# Mutating an antibody Fv against Protein yippee-like

Our target was Protein yippee-like, from Brassicaceae, or possibly one domain of it.

Target sequence: MGESKTLPKYFYLISKKFVGASGAAFMFSQAMNVVVGPKIGRKLLTGSYVVEDVMCSKCGEKLGWKYVETFNLKQRYKEGMFVIEKLKLTKKY

Starting Fv, with heavy chain (HC) and light chain (LC) each numbered sequentially: VH: EVQLVESGGGLVQPGGSLRLSCAASGFTFSDYFIHWVRQSPGKGLEWVARIYPKFGTTRYADSVKGRFTISADTSKNTAYLQMNSLRAEDTAIYYCSRASVTTDLGFDYWGQGTLVTVSS VL: DIQMTQSPILLSASVGDRVTITCRASQDVEDQVAWYQQRTNGSPRLLIYSASNLYSGVPSRFSGSRSGTDFTLTISSLQPEDIADYYCQQIYTSRTTFGAGTKVEIK

Predicted structure:
């Protein structure tokens, strides 16, 4: 079982206006103690993207996704950002 | 009114380093992507790197990844390109340019360029 | 990376001629193509964005169009000041790429 220093941590909340599989989701510019899955094409409400699933590095629980590639200038700021489902946050922000 | 001014180019030997600067004025620096694009004889324009200064996020061309680092100092409205392990094929005029994060206008302002020559 | 194949490499025309430059993208890039002019000893200057929109301050003799992955820059009546190199660019991906350029000269 993970100690508190090994739990996912998220930094620099950018937006609370995202939606994930379990409902509301928050965007952060940094995440620690996470691992990412393979690059996958995904169609979201705002367009198509390449993303990586984001999981807890200790237990493997899926937390959200990381934007890898966007396909227009309006969405480009998202590249490198982490979207974490609100229900998966453990008061780390 | 919008200006981008590059500096720091020069002659350097292979394997050497240079740091380029892109001083910006006339716009809200942190709200734009800042790009480096280089131009060499016979190869035309080649994108090198970008930064979004507000969040510090970066992307690089494969030809420079691991050797070049783009950065920004928002208090000075300046972007930098640290170039290490320079090679002859890095010889080019280096431009900085901006792109809006909220529109699809392309690269609407470019600096005058600074020449980097990598030669023995 | 997405290749932008630009043609012709060199275009000689007379003042008043209609000039057409083309770029083909190696995959679908939607309308995310821009066109630039670069005069001798100058920096690139944005002419067209989003395939067909004229940038502010650019003469109306310049126009752009898209058919699938084929993109065209047209100068309806070539002027002496239009002597320059012209480049297309895809901005569909972050690893943006340019065409090899077209030199336009007056014969």
């Amino acid at each position: 079982m993970g100690e508190s220093k090994t739990l996912p941590k998220y930094f620099y909340l950018i937006s609370k206006k995202f939606v994930g599989a379990s409902g509301a989701a928050f965007m952060f510019s940094q995440a620690m103690n996470v691992v990412v899955g393979p690059k996958i094409g995904r169609k979201l409400l705002t367009g198509s993207y390449v993303v990586e699933d984001v999981m807890c590095s200790k237990c493997g629980e899926k937390l959200g996704w990381k934007y890898v590639e966007t396909f227009n200038l309006k969405q480009r700021y998202k590249e490198g950002m982490f979207v974490i489902e609100k229900l998966k946050l453990t008061k780390k922000y | 009114e919008v200006q981008l001014v590059e500096s720091g180019g020069g002659l350097v030997q292979p394997g050497g380093s240079l740091r380029l600067s892109c001083a910006a004025s006339g716009f809200t620096f942190s709200d734009y992507f800042i790009h480096w694009v280089r131009q060499s004889p016979g190869k035309g324009l080649e994108w090198v790197a970008r930064i979004y200064p507000k969040f510090g996020t970066t992307r690089y061309a494969d030809s420079v990844k691991g050797r070049f680092t783009i950065s920004a100092d928002t208090s000075k409205n300046t972007a930098y390109l640290q170039m290490n392990s320079l090679r002859a094929e890095d010889t080019a005029i280096y431009y900085c340019s901006r792109a809006s994060v909220t529109t699809d206008l392309g690269f609407d302002y470019w600096g005058q360029g600074t020449l980097v020559t990598v030669s023995s | 990376d997405i290749q932008m194949t630009q043609s012709p490499i060199l275009l000689s025309a007379s003042v008043g001629d209609r000039v057409t430059i083309t770029c083909r993208a190696s995959q679908d890039v939607e309308d995310q193509v821009a066109w630039y002019q670069q005069r001798t000893n100058g920096s690139p200057r944005l002419l067209i964005y989003s395939a067909s929109n004229l940038y502010s301050g650019v003469p109306s003799r310049f126009s752009g169009s898209r058919s699938g992955t084929d993109f065209t820059l047209t100068i309806s009546s070539l002027q002496p000041e239009d002597i320059a190199d012209y480049y297309c660019q895809q901005i569909y991906t972050s690893r943006t790429t340019f065409g090899a350029g077209t030199k336009v000269e007056i014969k």

All the structures and binding effects you will hear about were computed, not measured.

## 1. HC position 50

We began with R to K at HC position 50, which rendered the binder less sticky toward the target in the prediction. In the reference, our best design so far, this CDR-H2 arginine formed a salt bridge with target E79 and lay against target R76, despite their like charges. The lysine candidate could not be placed reliably, so we kept arginine. Charge alone apparently fell short; arginine's flat guanidinium group, which can stack on another arginine, may have mattered.

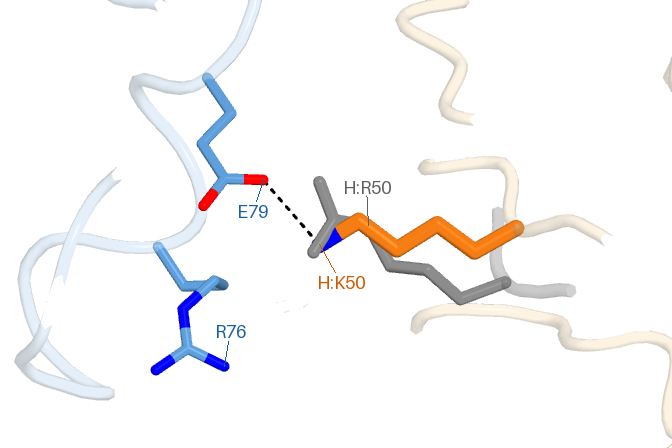
R to K at HC position 50 near target R76 and E79, with the old side chain gray, the new one orange and target residues blue. The close-ups each come from a single predicted structure, whose polar contacts are dashed; the text counts only contacts that most of the models share.

## 2. LC position 93

Were the binder to take on T to A at LC position 93, we would expect a loss of binding. This CDR-L3 threonine had rested against target F71, and alanine left the pose uncertain. The smaller side chain perhaps offered the ring too little surface. The reference stood.

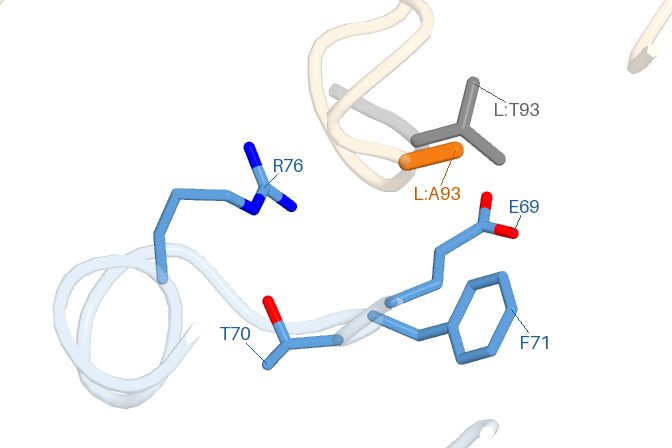
T to A at LC position 93, with target E69, T70, F71 and R76.

## 3. HC position 59

We evaluated R to L at HC position 59, which hurt predicted binding. The CDR-H2 arginine had formed salt bridges with target E69 and E79 and a hydrogen bond to the backbone of target V68. Leucine's hydrocarbon side chain can do neither, which plausibly explained why no dependable pose emerged. Arginine stayed.

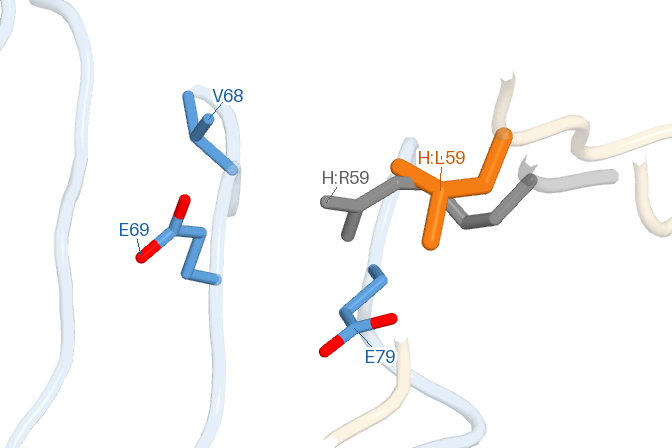
R to L at HC position 59, with target V68, E69 and E79.

## 4. HC positions 57, 101 and 102

When we introduced T to K at HC position 57, V to P at HC position 101 and T to K at HC position 102, the predicted complex was far tighter. This candidate became the reference.

Look first at CDR-H2. HC T57 had only grazed target E79 and M81, whereas the longer lysine packed against target S29 and M81 and hydrogen-bonded to the backbone of target S29 and G80. In CDR-H3, both old residues had merely brushed target K74. Now HC P101 sat against target Y77, a pairing that suits proline's ring, while HC K102 lightly touched target K74 and Y77. Elsewhere, LC S94 lost its backbone hydrogen bond to target E69. Because the mutations came together, we could not divide the credit.

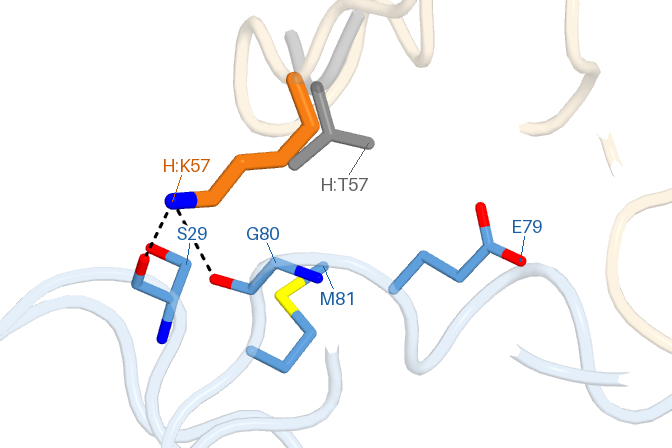
T to K at HC position 57, with target S29, E79, G80 and M81.

## 5. HC positions 59, 104 and 106

Combining R to S at HC position 59, D to S at HC position 104 and G to L at HC position 106 made the modelled binder far less sticky. HC R59 had paired with target E69 and E79. In CDR-H3, HC D104 had lain against target K74 and hydrogen-bonded to its backbone, while HC G106 skimmed target L73. The candidate had no trustworthy pose and was dropped. The serines removed charges that complemented the target, though the added leucine could also have contributed.

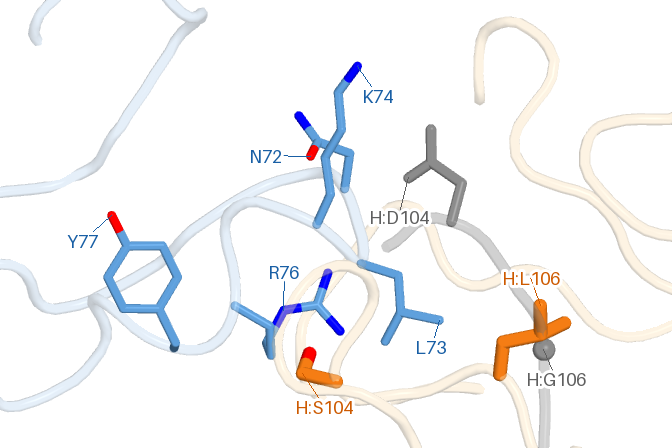
D to S at HC position 104 and G to L at HC position 106, laid onto the reference pose, with target N72, L73, K74, R76 and Y77.

## 6. HC position 106 and LC positions 91 and 94

Were we to adopt G to L at HC position 106, I to T at LC position 91 and S to N at LC position 94, the predicted result would be a large loss of binding. LC I91 had packed against target L73, its backbone hydrogen-bonding to target R76, and LC S94 had hydrogen-bonded to target R76 and E79. Threonine offers less hydrophobic surface, while asparagine and leucine both add bulk. With the pose unresolved, these remained possible explanations, and we kept the reference.

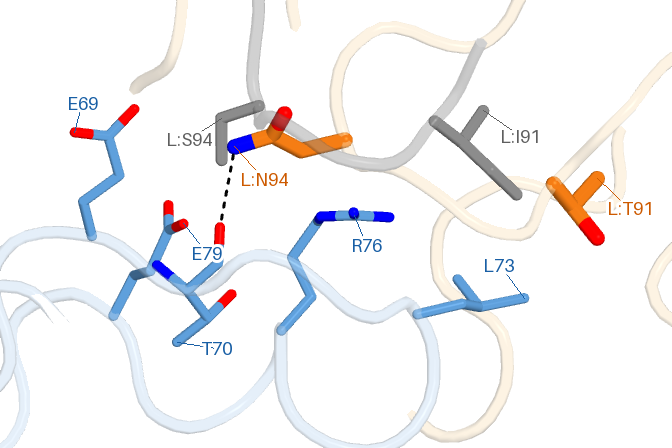
S to N at LC position 94 and I to T at LC position 91, with target E69, T70, L73, R76 and E79.

## 7. HC positions 52 and 105 and LC position 92

We evaluated Y to F at HC position 52, L to N at HC position 105 and Y to D at LC position 92, which together badly hurt computed binding. HC Y52 had rested on target Y77 and M81, and HC L105 had brushed target L73. LC Y92 had packed against target F71, with a backbone hydrogen bond to target R76. No reliable pose emerged, and the reference stood. Aspartate seemed a poor partner for an aromatic ring, but it was never tested alone.

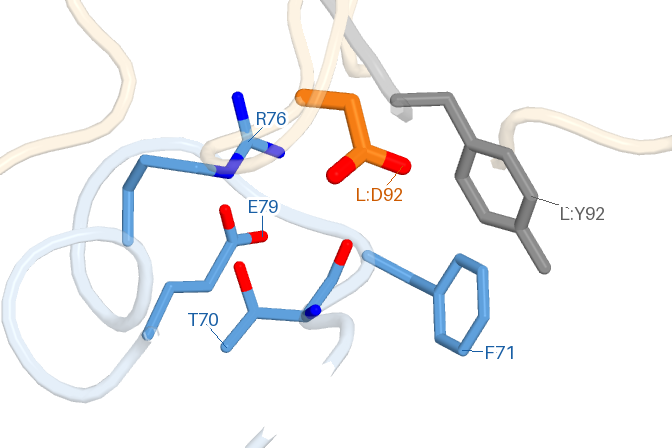
Y to D at LC position 92, laid onto the reference pose, with target T70, F71, R76 and E79.

## 8. HC position 103 and LC positions 91 and 92

With T to S at HC position 103, I to V at LC position 91 and Y to M at LC position 92 introduced, the modelled complex was tighter, and we carried all three forward.

Notice that LC V91 still packed against target L73 and LC M92 against target F71, both keeping their backbone hydrogen bonds to target R76. HC S103 only grazed target L73 and K74, giving up the threonine's main-chain hydrogen bond with K74, and HC D104 lost its bond to that same backbone. In exchange, HC P101 gained a main-chain hydrogen bond with target Y77, and LC Q32, in CDR-L1, bonded to the backbone of target F71. The loops may have settled into a better fit, though no mutation could be singled out.

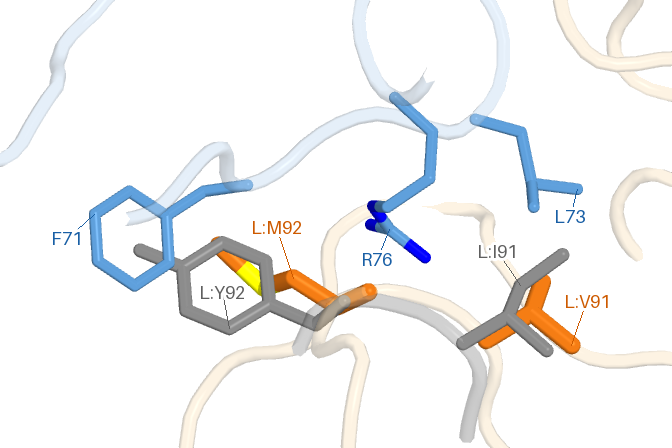
Y to M at LC position 92 and I to V at LC position 91, with target F71, L73 and R76.

## 9. HC positions 57, 101 and 102

Together, K to Y at HC position 57, P to V at HC position 101 and K to F at HC position 102 left the binder far less sticky in the prediction. HC K57 had hydrogen-bonded to the backbone of target S29 and G80, while HC P101 and HC K102 both lay against target Y77. Tyrosine lacks lysine's flexibility and amino group, and valine lacks proline's ring, so the fit may have suffered in either loop. The pose was unreliable, and the reference stayed.

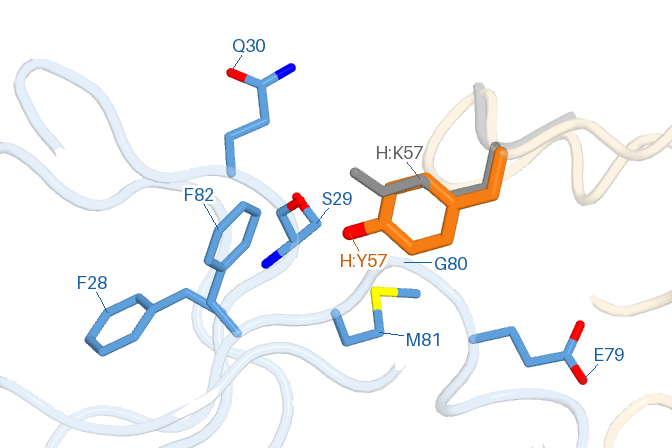
K to Y at HC position 57, laid onto the reference pose, with target residues including S29, E79, G80 and M81.

## 10. HC position 59 and LC positions 93 and 94

Were the binder given R to K at HC position 59, T to E at LC position 93 and S to D at LC position 94, we would expect a steep loss of binding. HC R59 and LC S94 had both engaged target E79, and LC T93 had rested on target F71. Adding acids near a target glutamate could cause repulsion, although we had no firm pose to confirm it. We set this candidate aside.

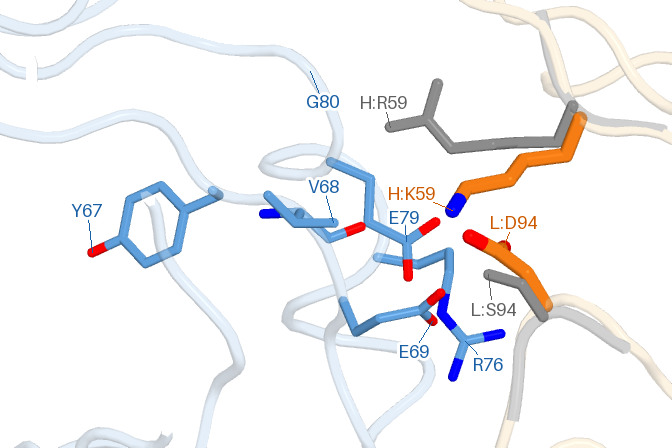
S to D at LC position 94 and R to K at HC position 59, laid onto the reference pose, with target residues including E69, R76 and E79.

## 11. HC positions 50 and 52 and LC position 91

We evaluated R to N at HC position 50, Y to R at HC position 52 and V to L at LC position 91, which greatly hurt predicted binding. Asparagine could not replace the salt bridge from HC R50 to target E79. Arginine put a charge where HC Y52 had covered target Y77 and M81, and leucine reshaped the side chain facing target L73. Any of these might have unsettled the pose, which was now uncertain. The reference held.

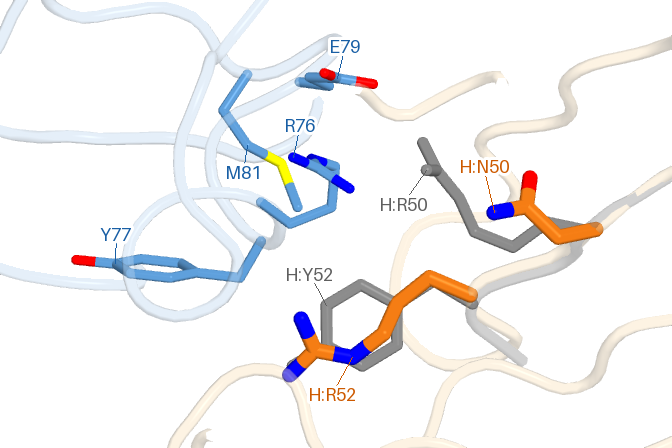
Y to R at HC position 52 and R to N at HC position 50, laid onto the reference pose, with target R76, Y77, E79 and M81.

## 12. HC positions 57 and 59 and LC position 94

When K to E at HC position 57, R to Y at HC position 59 and S to G at LC position 94 went in, the computed complex was far weaker. Think about what had surrounded target E79: a salt bridge from HC R59, a hydrogen bond from LC S94, and HC K57 bonding to the neighbouring target G80 backbone. Removing those donors and adding an acid probably spoiled that polar network. The candidate gave no convincing pose and was discarded.

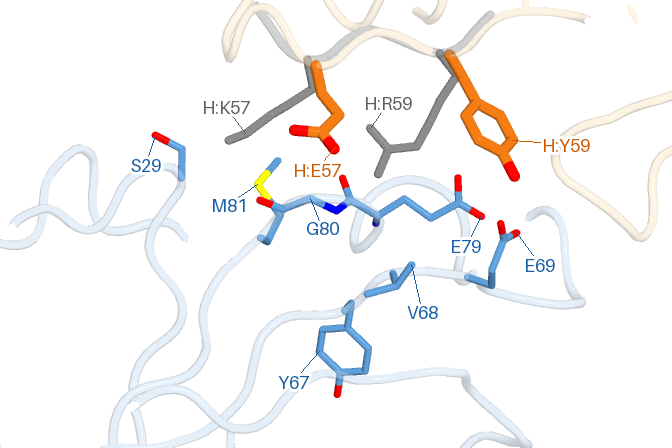
K to E at HC position 57 and R to Y at HC position 59, laid onto the reference pose, with target residues including S29, E69, E79 and G80.

## 13. HC positions 50, 59 and 101

The combination of R to K at HC position 50, R to E at HC position 59 and P to L at HC position 101 rendered the modelled binder much less sticky. Both arginines had paired with target E79, and the proline had nestled against target Y77. Remember that the lysine mutation had already lowered predicted binding alone; glutamate facing glutamate plausibly added repulsion. The pose was undetermined, and we kept the reference.

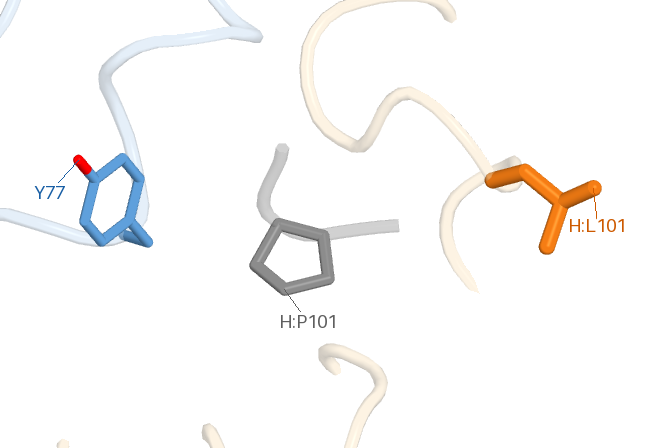
P to L at HC position 101, laid onto the reference pose, with target Y77.

## 14. HC position 106

Were the binder to take on G to P at HC position 106, the expected result would be improved binding, so this candidate became the reference. Glycine had no consistent target contact, proline only brushed target L73, and LC Q32 stopped packing against target N72. Those contacts did not explain the gain. Proline may have stiffened CDR-H3 in a useful shape, something the leucine in earlier combinations would not do in the same way.

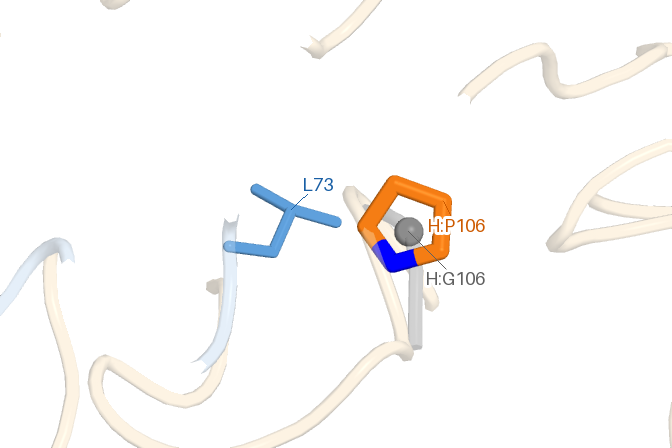
G to P at HC position 106, with target L73.

## 15. HC positions 50, 52 and 102

We evaluated R to K at HC position 50, Y to P at HC position 52 and K to E at HC position 102, which severely hurt modelled binding. Again the arginine facing target R76 and E79 was gone. Proline removed the aromatic side chain lying on target Y77 and M81, and might have distorted CDR-H2, while glutamate reversed a charge beside target Y77. Without a credible pose we could not apportion the loss, and the reference remained.

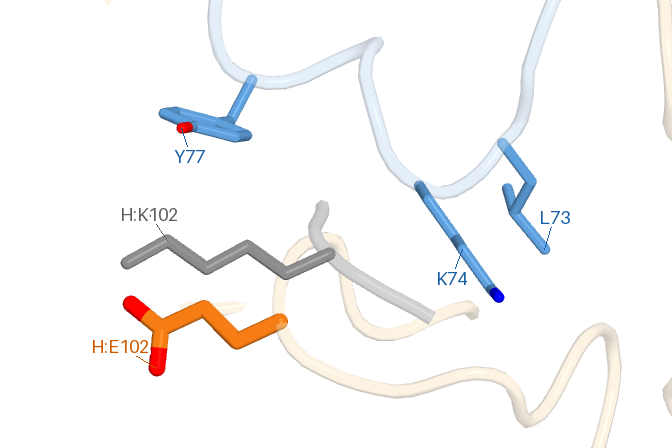
K to E at HC position 102, with target L73, K74 and Y77.

## 16. HC position 102

When K to D at HC position 102 was introduced alone, the predicted complex was about as tight as before. Aspartate lay against target Y77 just as lysine had. Charge here apparently mattered little, which suggested that the previous candidate's loss owed more to its CDR-H2 mutations. We retained lysine.

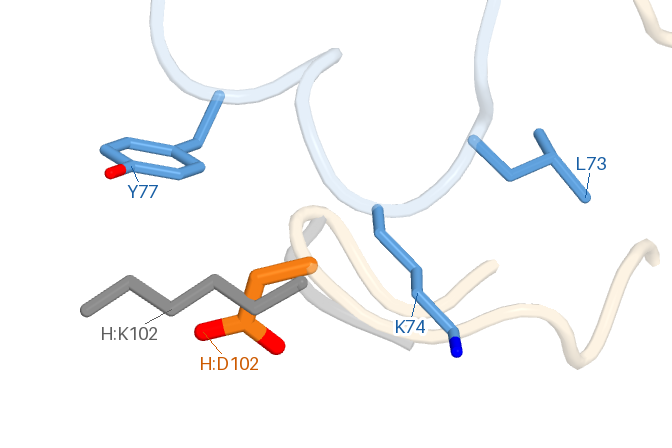
K to D at HC position 102, with target L73, K74 and Y77.

## 17. HC position 101

P to F at HC position 101 made the binder less sticky in the prediction. Phenylalanine still packed against target Y77, but proline's main-chain hydrogen bond with it disappeared. HC F33, in CDR-H1, gained contact with target Y77, while HC K102 lost it, HC D104 stopped packing against target K74, and LC Q32 lost its bond to the backbone of target L73. Proline's compact ring probably supported the surrounding loop better, and we kept it.

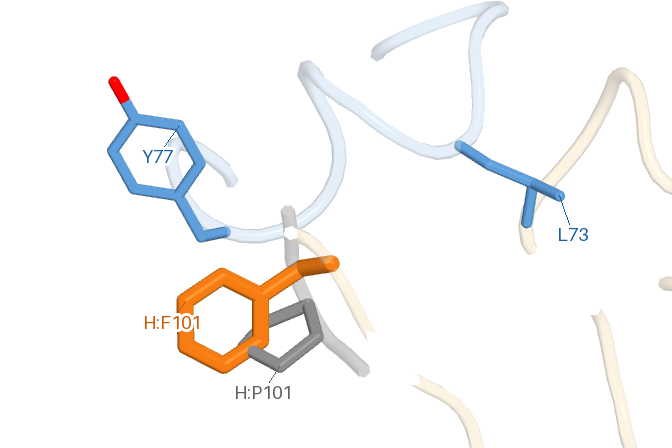
P to F at HC position 101, with target L73 and Y77.

## What this target wants

The best design was candidate 14, with a confidently modelled interface and far better predicted binding than the start. It carried HC K57, P101, K102, S103 and P106, plus LC V91 and M92.

Final sequence: VH: EVQLVESGGGLVQPGGSLRLSCAASGFTFSDYFIHWVRQSPGKGLEWVARIYPKFGKTRYADSVKGRFTISADTSKNTAYLQMNSLRAEDTAIYYCSRASPKSDLPFDYWGQGTLVTVSS VL: DIQMTQSPILLSASVGDRVTITCRASQDVEDQVAWYQQRTNGSPRLLIYSASNLYSGVPSRFSGSRSGTDFTLTISSLQPEDIADYYCQQVMTSRTTFGAGTKVEIK

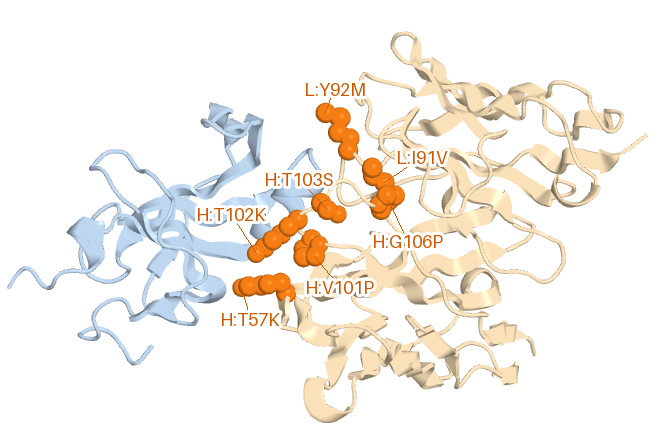
The whole final complex, with the target pale blue, the binder pale orange and side chains that differ from the start as orange spheres.

So what did the predictions favor? Around target E69, R76 and E79, they favored arginines at HC positions 50 and 59 and a small hydrogen-bonding serine at LC position 94. Lysine at HC position 57 reached the backbone of target S29 and G80, though its contribution was never isolated.

Beside that polar patch, the preferred design used aromatic side chains: HC F33 on target R76, HC Y52 on target Y77 and M81, and HC F55 on target Y12, I14, S29 and M81. Hydrophobic residues at LC positions 91 and 92 met target L73 and F71 while their backbones held target R76, and threonine was favored over alanine at LC position 93. In CDR-H3, the predictions favored prolines at HC positions 101 and 106, while HC position 102 tolerated either charge.

They argued against replacing either arginine, even with lysine, and against phenylalanine at HC position 101. Acids near target E79 and polar replacements facing target F71 or L73 also looked best avoided, although that evidence came only from combined mutations.